Mutating a minibinder against ThiS

The target is the thiamine biosynthesis protein ThiS from Alicyclobacillus.

Target sequence: MRIRLNGKDVSLPDGMTLRDLVRQYELDGEPVAIERNGQIVDRQAFEAEVIQDGDVIEMVRFVGGG

Starting binder sequence: MSLFEREKQRRLDRLAEEILREFRRRARAQISREEAEELVRHLKFAIHLLMRRDLRIYEGLRRTLYELLRKYGVANLIPFVEEGFRRVEAIVNQ

Predicted complex (target, then binder):
């Protein structure tokens, strides 16, 4: 499938979750914020969110709060 | 969701779009497209987290944004960003 990630076209295997995406970019265990198609996705939902063809995903790593 | 809260959300969405549009314009006058889009991405996240009252993650994103503004030599945009957050917060707290 094809998505737009941080403004760039990316090809991914079908069936990937947002957690799989985070792991692919070596950010598993890092404080990461994800917005999918204009909606923030809570970290607890990353494993349940299956990426779809044509998704627009923004993903950033940030400084931990504390 | 009540009609009041739907209208409040529409006001917040419109304000967020205005802040981001103006910020992008100001950033693009000073730095590259790629640098400006990274800053816009962080500002957008921070605004949206503030709108959800997810304050712990919001503060982390805000700190990261300020670090990036300094890194890219556009710390002069910090007052604009702070005013933007204040305007969003004012509506959130209504």
């Amino acid at each position: 499938m094809r998505i737009r990630l941080n403004g760039k076209d990316v090809s991914l295997p079908d069936g990937m979750t947002l957690r799989d995406l985070v792991r692919q970019y070596e950010l598993d265990g890092e404080p990461v914020a994800i917005e999918r198609n204009g909606q923030i996705v809570d970290r607890q939902a990353f494993e349940a969110e299956v990426i779809q063809d044509g998704d627009v995903i923004e993903m950033v790593r940030f400084v931990g709060g504390g | 969701m009540s009609l009041f809260e739907r209208e409040k959300q529409r006001r917040l969405d419109r304000l967020a779009e205005e802040i981001l549009r103006e910020f992008r314009r100001r950033a693009r006058a000073q730095i590259s497209r790629e640098e400006a889009e990274e800053l816009v991405r962080h500002l957008k996240f921070a605004i949206h987290l503030l709108m959800r009252r997810d304050l712990r993650i919001y503060e982390g994103l805000r700190r990261t944004l300020y670090e990036l503004l300094r890194k890219y030599g556009v710390a002069n945009l910090i007052p604009f960003v702070e005013e933007g957050f204040r305007r969003v917060e004012a509506i959130v707290n209504q």

All structures and binding outcomes here are computed predictions, and none has been measured.

The first variant changes F to N at position 45, in the binder's second helix, where the ring rests against target residues A33, I34, E35, E58 and V60. The predicted verdict is greatly reduced binding, so the starting design remains the template for the next mutation. No reliable bound arrangement emerges. A small polar amide is probably a poor cover for this partly hydrophobic patch.

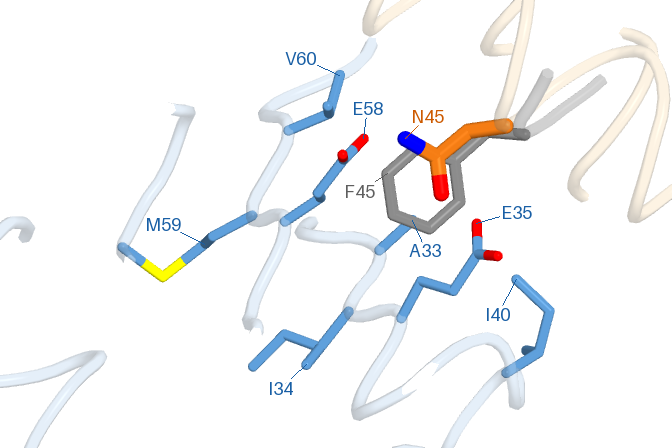
F to N at position 45 near target A33, E35 and V60, with the old side chain gray, the new one orange and target residues blue. These views use one predicted model apiece and draw its polar contacts as dashes; the discussion ignores those that don't recur across predictions.

The next variant combines R to H at position 41, in helix 2, with R to N at position 63, in helix 3. R41 hydrogen-bonds to the backbone of target N6, forms a salt bridge with E58 and touches V60, while R63 only grazes target V63 and G65. With these mutations, predicted affinity falls, and the template stays. The model cannot place the binder with confidence. R41 has more contacts to lose, but neither mutation is tested alone.

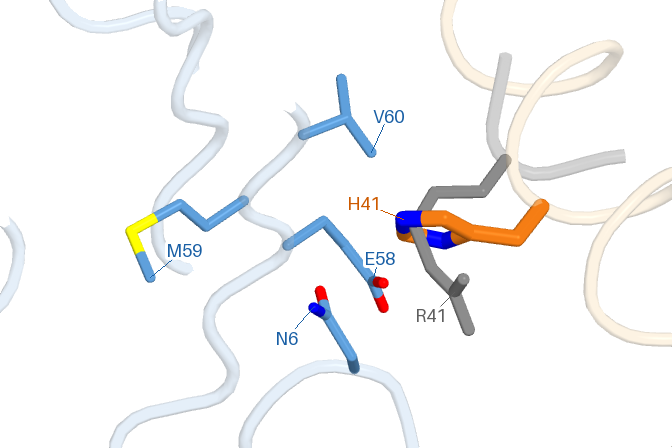
R to H at position 41, beside target N6, E58 and V60.

In helix 3, L to Q at position 61 alters a side chain that leans on target F62. This sequence is predicted to bind more loosely and is set aside. Glutamine still reaches F62, but its polar end presumably suits the aromatic ring less well than a hydrocarbon does.

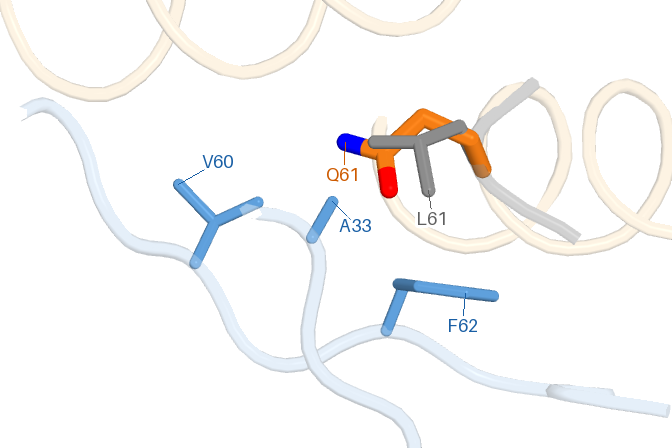
L to Q at position 61, with target A33, V60 and F62.

L to V at position 61 replaces the same leucine against target F62. Modelled with the target, the variant shows a gain in affinity and becomes the template. Valine keeps the same partner, so the contacts alone do not explain the gain. A shorter side chain that remains nonpolar may fit more comfortably.

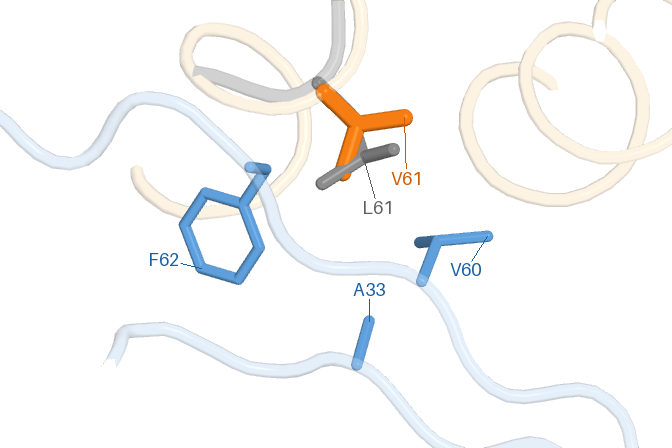
L to V at position 61, with target A33, V60 and F62.

G to Y at position 60 comes together with V to W at position 61. In the template, this helix 3 glycine skims target F62 and V63, and the valine rests on F62. My read is a large predicted loss in affinity, and both mutations are dropped. The complex has no dependable structure. Two big rings may crowd target F62, though their effects cannot be separated.

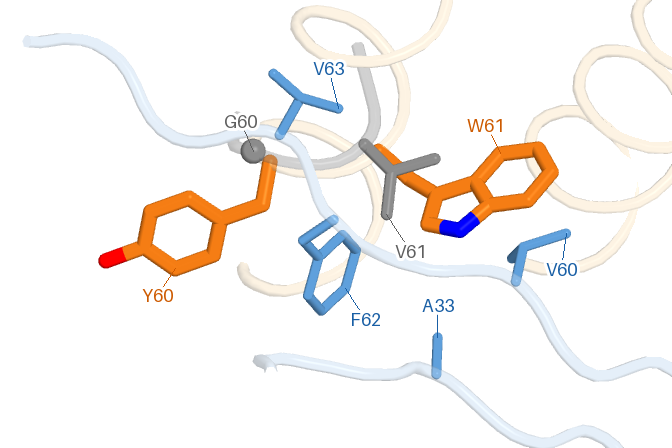
G to Y at position 60 and V to W at position 61, near target F62 and V63.

K to R at position 44 swaps a helix 2 lysine that forms a salt bridge with target E35. The computed verdict is essentially unchanged binding, and the template keeps lysine. Arginine makes only glancing contact with target E35 and E58. Keeping a positive charge near these acids may be enough.

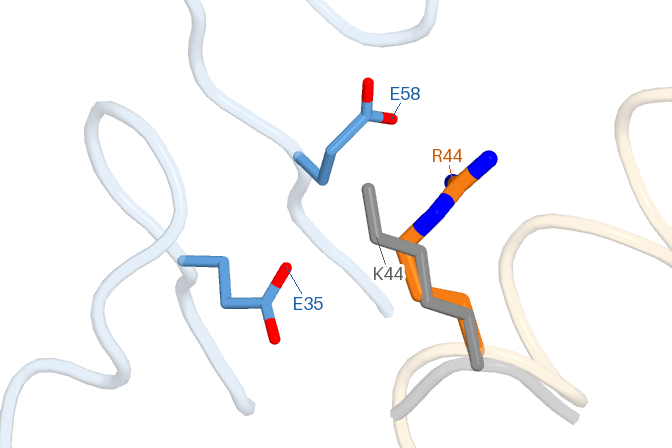
K to R at position 44, beside target E35 and E58.

R to Y at position 41 replaces an arginine that, in this template, hydrogen-bonds to both the backbone and side chain of target N6, pairs with E58 and touches V60. Predicted affinity falls sharply, so arginine stays. The binder's placement becomes uncertain. A rigid, neutral ring probably cannot reproduce the salt bridge and hydrogen bonds.

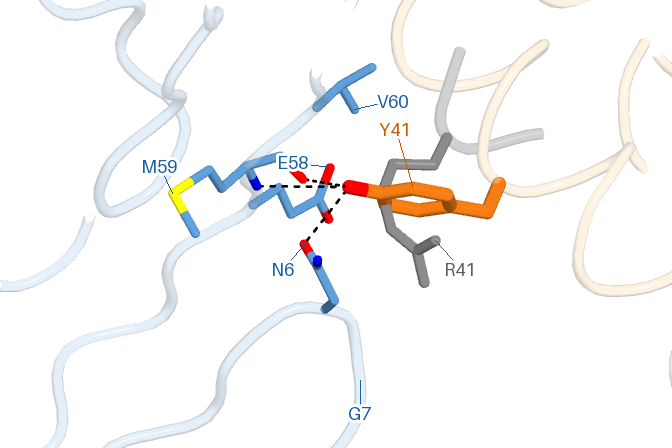
R to Y at position 41, with target N6, E58 and V60.

Another variant pairs H to F at position 42, in helix 2, with E to D at position 67, in helix 3. H42 lies against target V60, and E67 hardly reaches target V63. This sequence is predicted to bind much more tightly, and both mutations join V61 in the template. F42 contacts target V60 and now R61 too, while D67 stays peripheral. Better nonpolar packing by phenylalanine is plausible, but the gain can be assigned only to the pair.

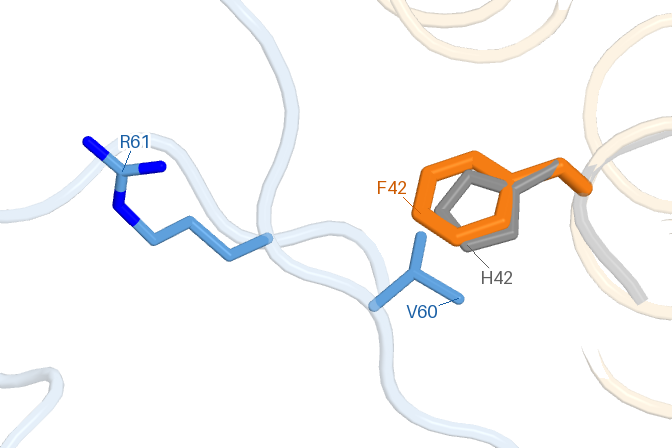
H to F at position 42, next to target V60 and R61.

G to R at position 60 adds a long side chain where glycine just brushes target F62 and V63. Set against the target, the variant shows a large computed loss in affinity and is discarded. The arginine lies on F62, and binder T64 gains contact with target V63, so added contacts need not help. There may be too little room here, or a cost to shielding the charge from water.

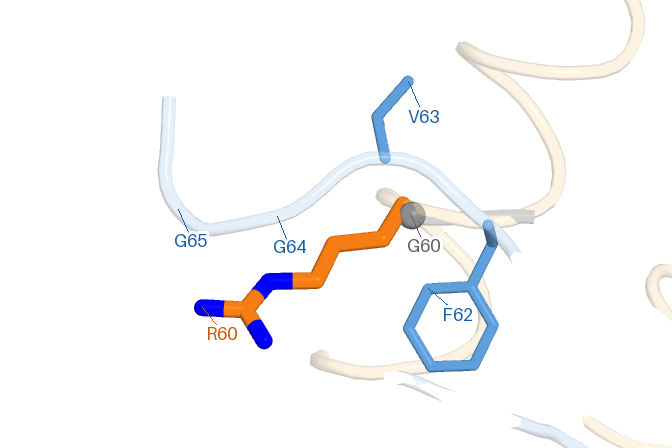
G to R at position 60, near target F62, V63 and G64.

F to Y at position 45 adds a hydroxyl to the ring that now covers target A33, I34, E35, I40, E58 and V60. I read the prediction as a large loss in affinity, leaving the template as it is. Tyrosine hydrogen-bonds to the backbone of target I34 but loses E35 and E58. Binder R41 also gives up its bond to the target's N6 side chain and its contact with V60. Accommodating the hydroxyl seems to cost more than the new bond returns.

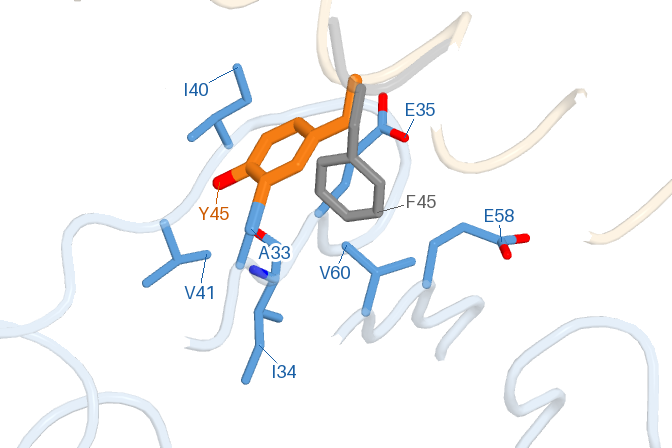
F to Y at position 45, among target A33, I34, I40 and V60.

F to T at position 45 puts a small, branched residue in place of that same broadly contacting ring. The model's verdict is about the same binding, and phenylalanine is retained. Threonine touches only target V60, and binder R41 loses its bond to the N6 side chain. However, binder K44 gains a salt bridge with target E58, and binder H48 settles against target E35, which may compensate. Threonine's methyl group and branched shape could explain why it is tolerated where asparagine, on an earlier template, is not.

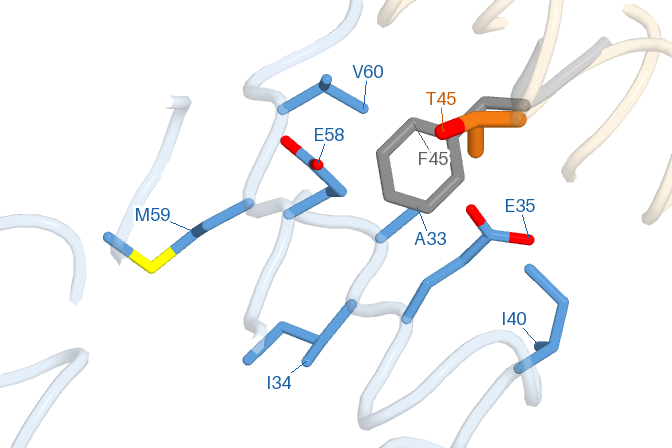
F to T at position 45, with target E35, E58 and V60.

F to W at position 45 is combined with L to Y at position 49, changing both the central ring and a helix 2 leucine that touches target I40. So modified, the binder's expected affinity drops steeply, and neither mutation is kept. The binder shifts, with W45 reaching target F62 and Y49 meeting target A33. Despite new contacts elsewhere, R41 loses its hold on target N6. The combined bulk probably pushes the helix out of place.

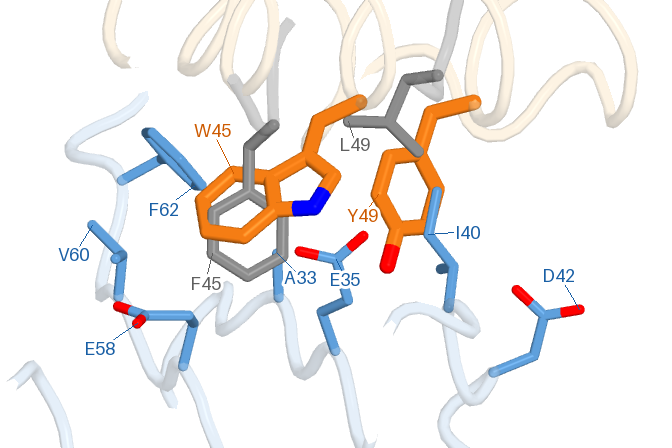
F to W at position 45 and L to Y at position 49, near target A33, I40 and F62.

L to F at position 49 next accompanies I to L at position 57. L49 sits on target I40, and I57, in helix 3, on target F62. The sequence is predicted to bind more loosely, so the template stands. Both contacts survive and F49 adds target A33, which leaves the loss unexplained. The original shapes may simply fit better at one or both positions.

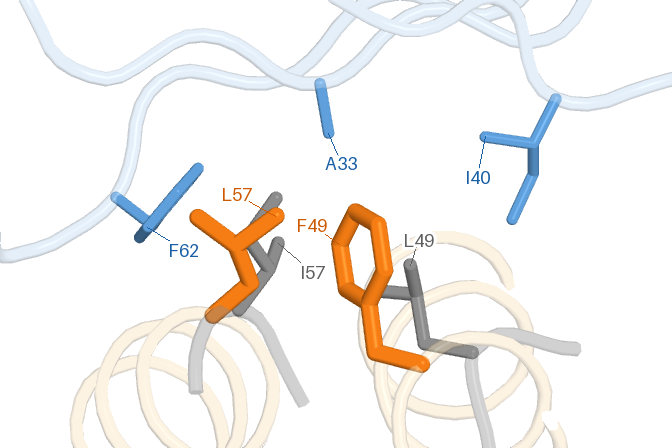
L to F at position 49 and I to L at position 57, with target A33, I40 and F62.

R to I at position 41 substitutes a hydrocarbon for the arginine that links target N6, E58 and V60. The computed result is a loss in affinity, and the mutation is not adopted. Isoleucine still touches N6 and E58 but makes no hydrogen bond or salt bridge. Binder K44 picks up a bridge to E58, apparently too little to make up the difference.

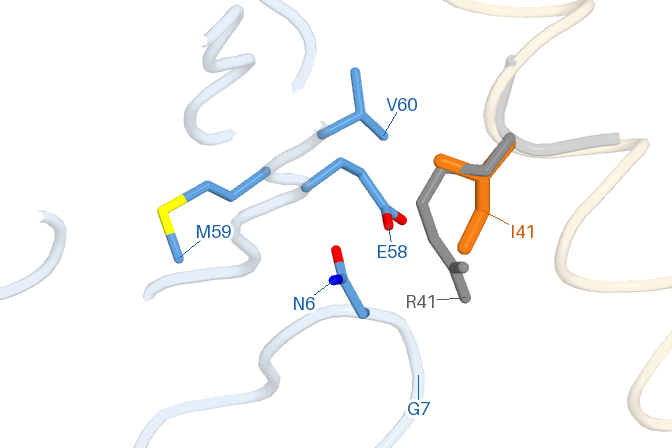
R to I at position 41, beside target N6, E58 and V60.

In helix 3, I to F at position 57 is paired with G to L at position 60. I57 presses on target F62, while the glycine scarcely meets F62 and V63. My reading is a large predicted loss in affinity, so the template is unchanged. Both new residues contact F62, but binder R41 loses its salt bridge and a hydrogen bond, and binder F45 leaves target I40. Extra bulk here may disturb the neighbouring helix, although neither mutation is isolated.

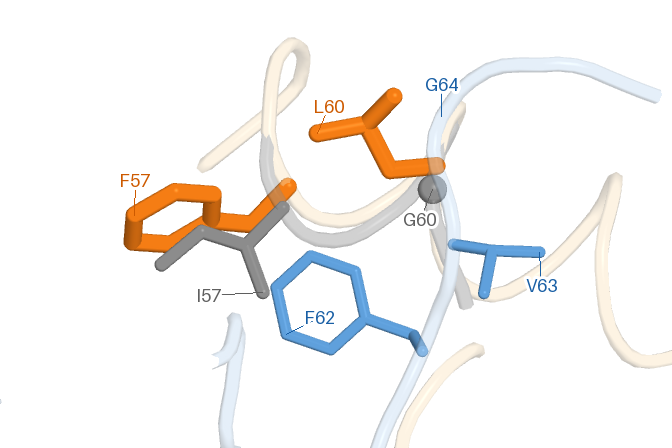
I to F at position 57 and G to L at position 60, near target F62 and V63.

R to N at position 41 offers a short, neutral amide in place of the arginine bonded to target N6 and E58. The predicted verdict is greatly reduced binding, and arginine stays. Asparagine touches only E58, with which binder K44 again forms a salt bridge. Polarity alone seems insufficient without arginine's reach and charge.

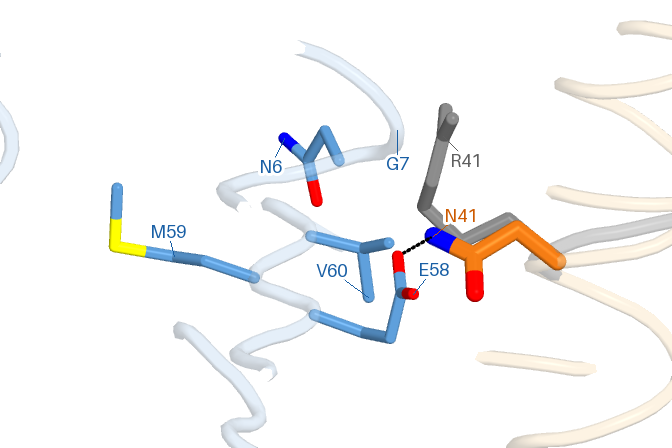
R to N at position 41, with target N6, E58 and V60.

F to I at position 45 trades the ring spanning target A33, I34, E35, I40, E58 and V60 for a branched hydrocarbon. With this mutation, predicted affinity rises, and the variant becomes the template. Isoleucine touches only target E58 and V60, but binder K44 now lies against E35 and E58 and gains a salt bridge to E58, while R41 keeps its bonds. Isoleucine branches like threonine but is fully nonpolar, so it may leave room for K44 while covering V60 better.

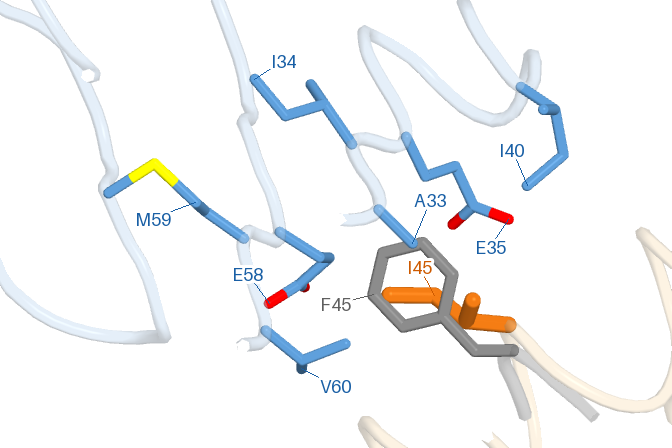
F to I at position 45, among target E35, E58 and V60.

This is the best design overall, with a confidently modelled interface and much stronger predicted binding than the start. It carries H to F at position 42, F to I at position 45, L to V at position 61 and E to D at position 67.

Final binder sequence: MSLFEREKQRRLDRLAEEILREFRRRARAQISREEAEELVRFLKIAIHLLMRRDLRIYEGVRRTLYDLLRKYGVANLIPFVEEGFRRVEAIVNQ

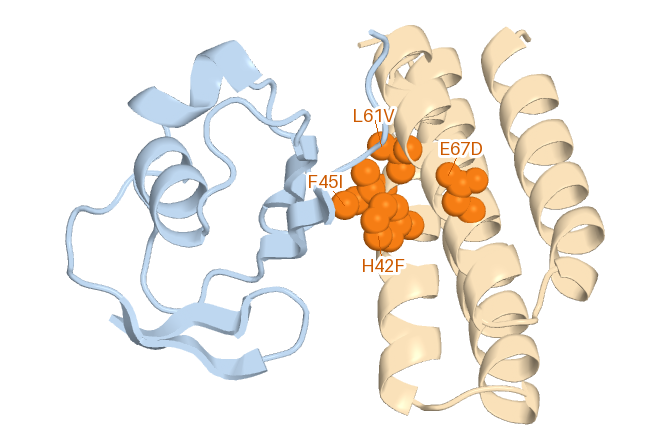
The final complex, with the target pale blue, the binder pale orange and side chains that differ from the start as orange spheres.

The predictions favor a binder that covers the target's V60, I40 and F62 with nonpolar side chains and meets its E35 and E58 with positive charges. On helix 2, they prefer arginine at 41 to link target N6 and E58, accept lysine or arginine at 44, and favor compact, branched isoleucine at 45. Phenylalanine at 42 is supported only together with aspartate at 67. On helix 3, they favor valine at 61 and glycine at 60 beside target F62.

Binder L49 and I57 supply further nonpolar contact, though their replacements are tested only in pairs. Binder H48, R52 and T64 make polar links to target E35, D42 and the V63 backbone respectively, but are never varied. The predictions argue against replacing R41, putting asparagine or a ring larger than phenylalanine at 45, placing glutamine at 61, or adding bulk around 60. Across these variants, a modelled fit that preserves neighbouring interactions appears to matter more than extra contacts.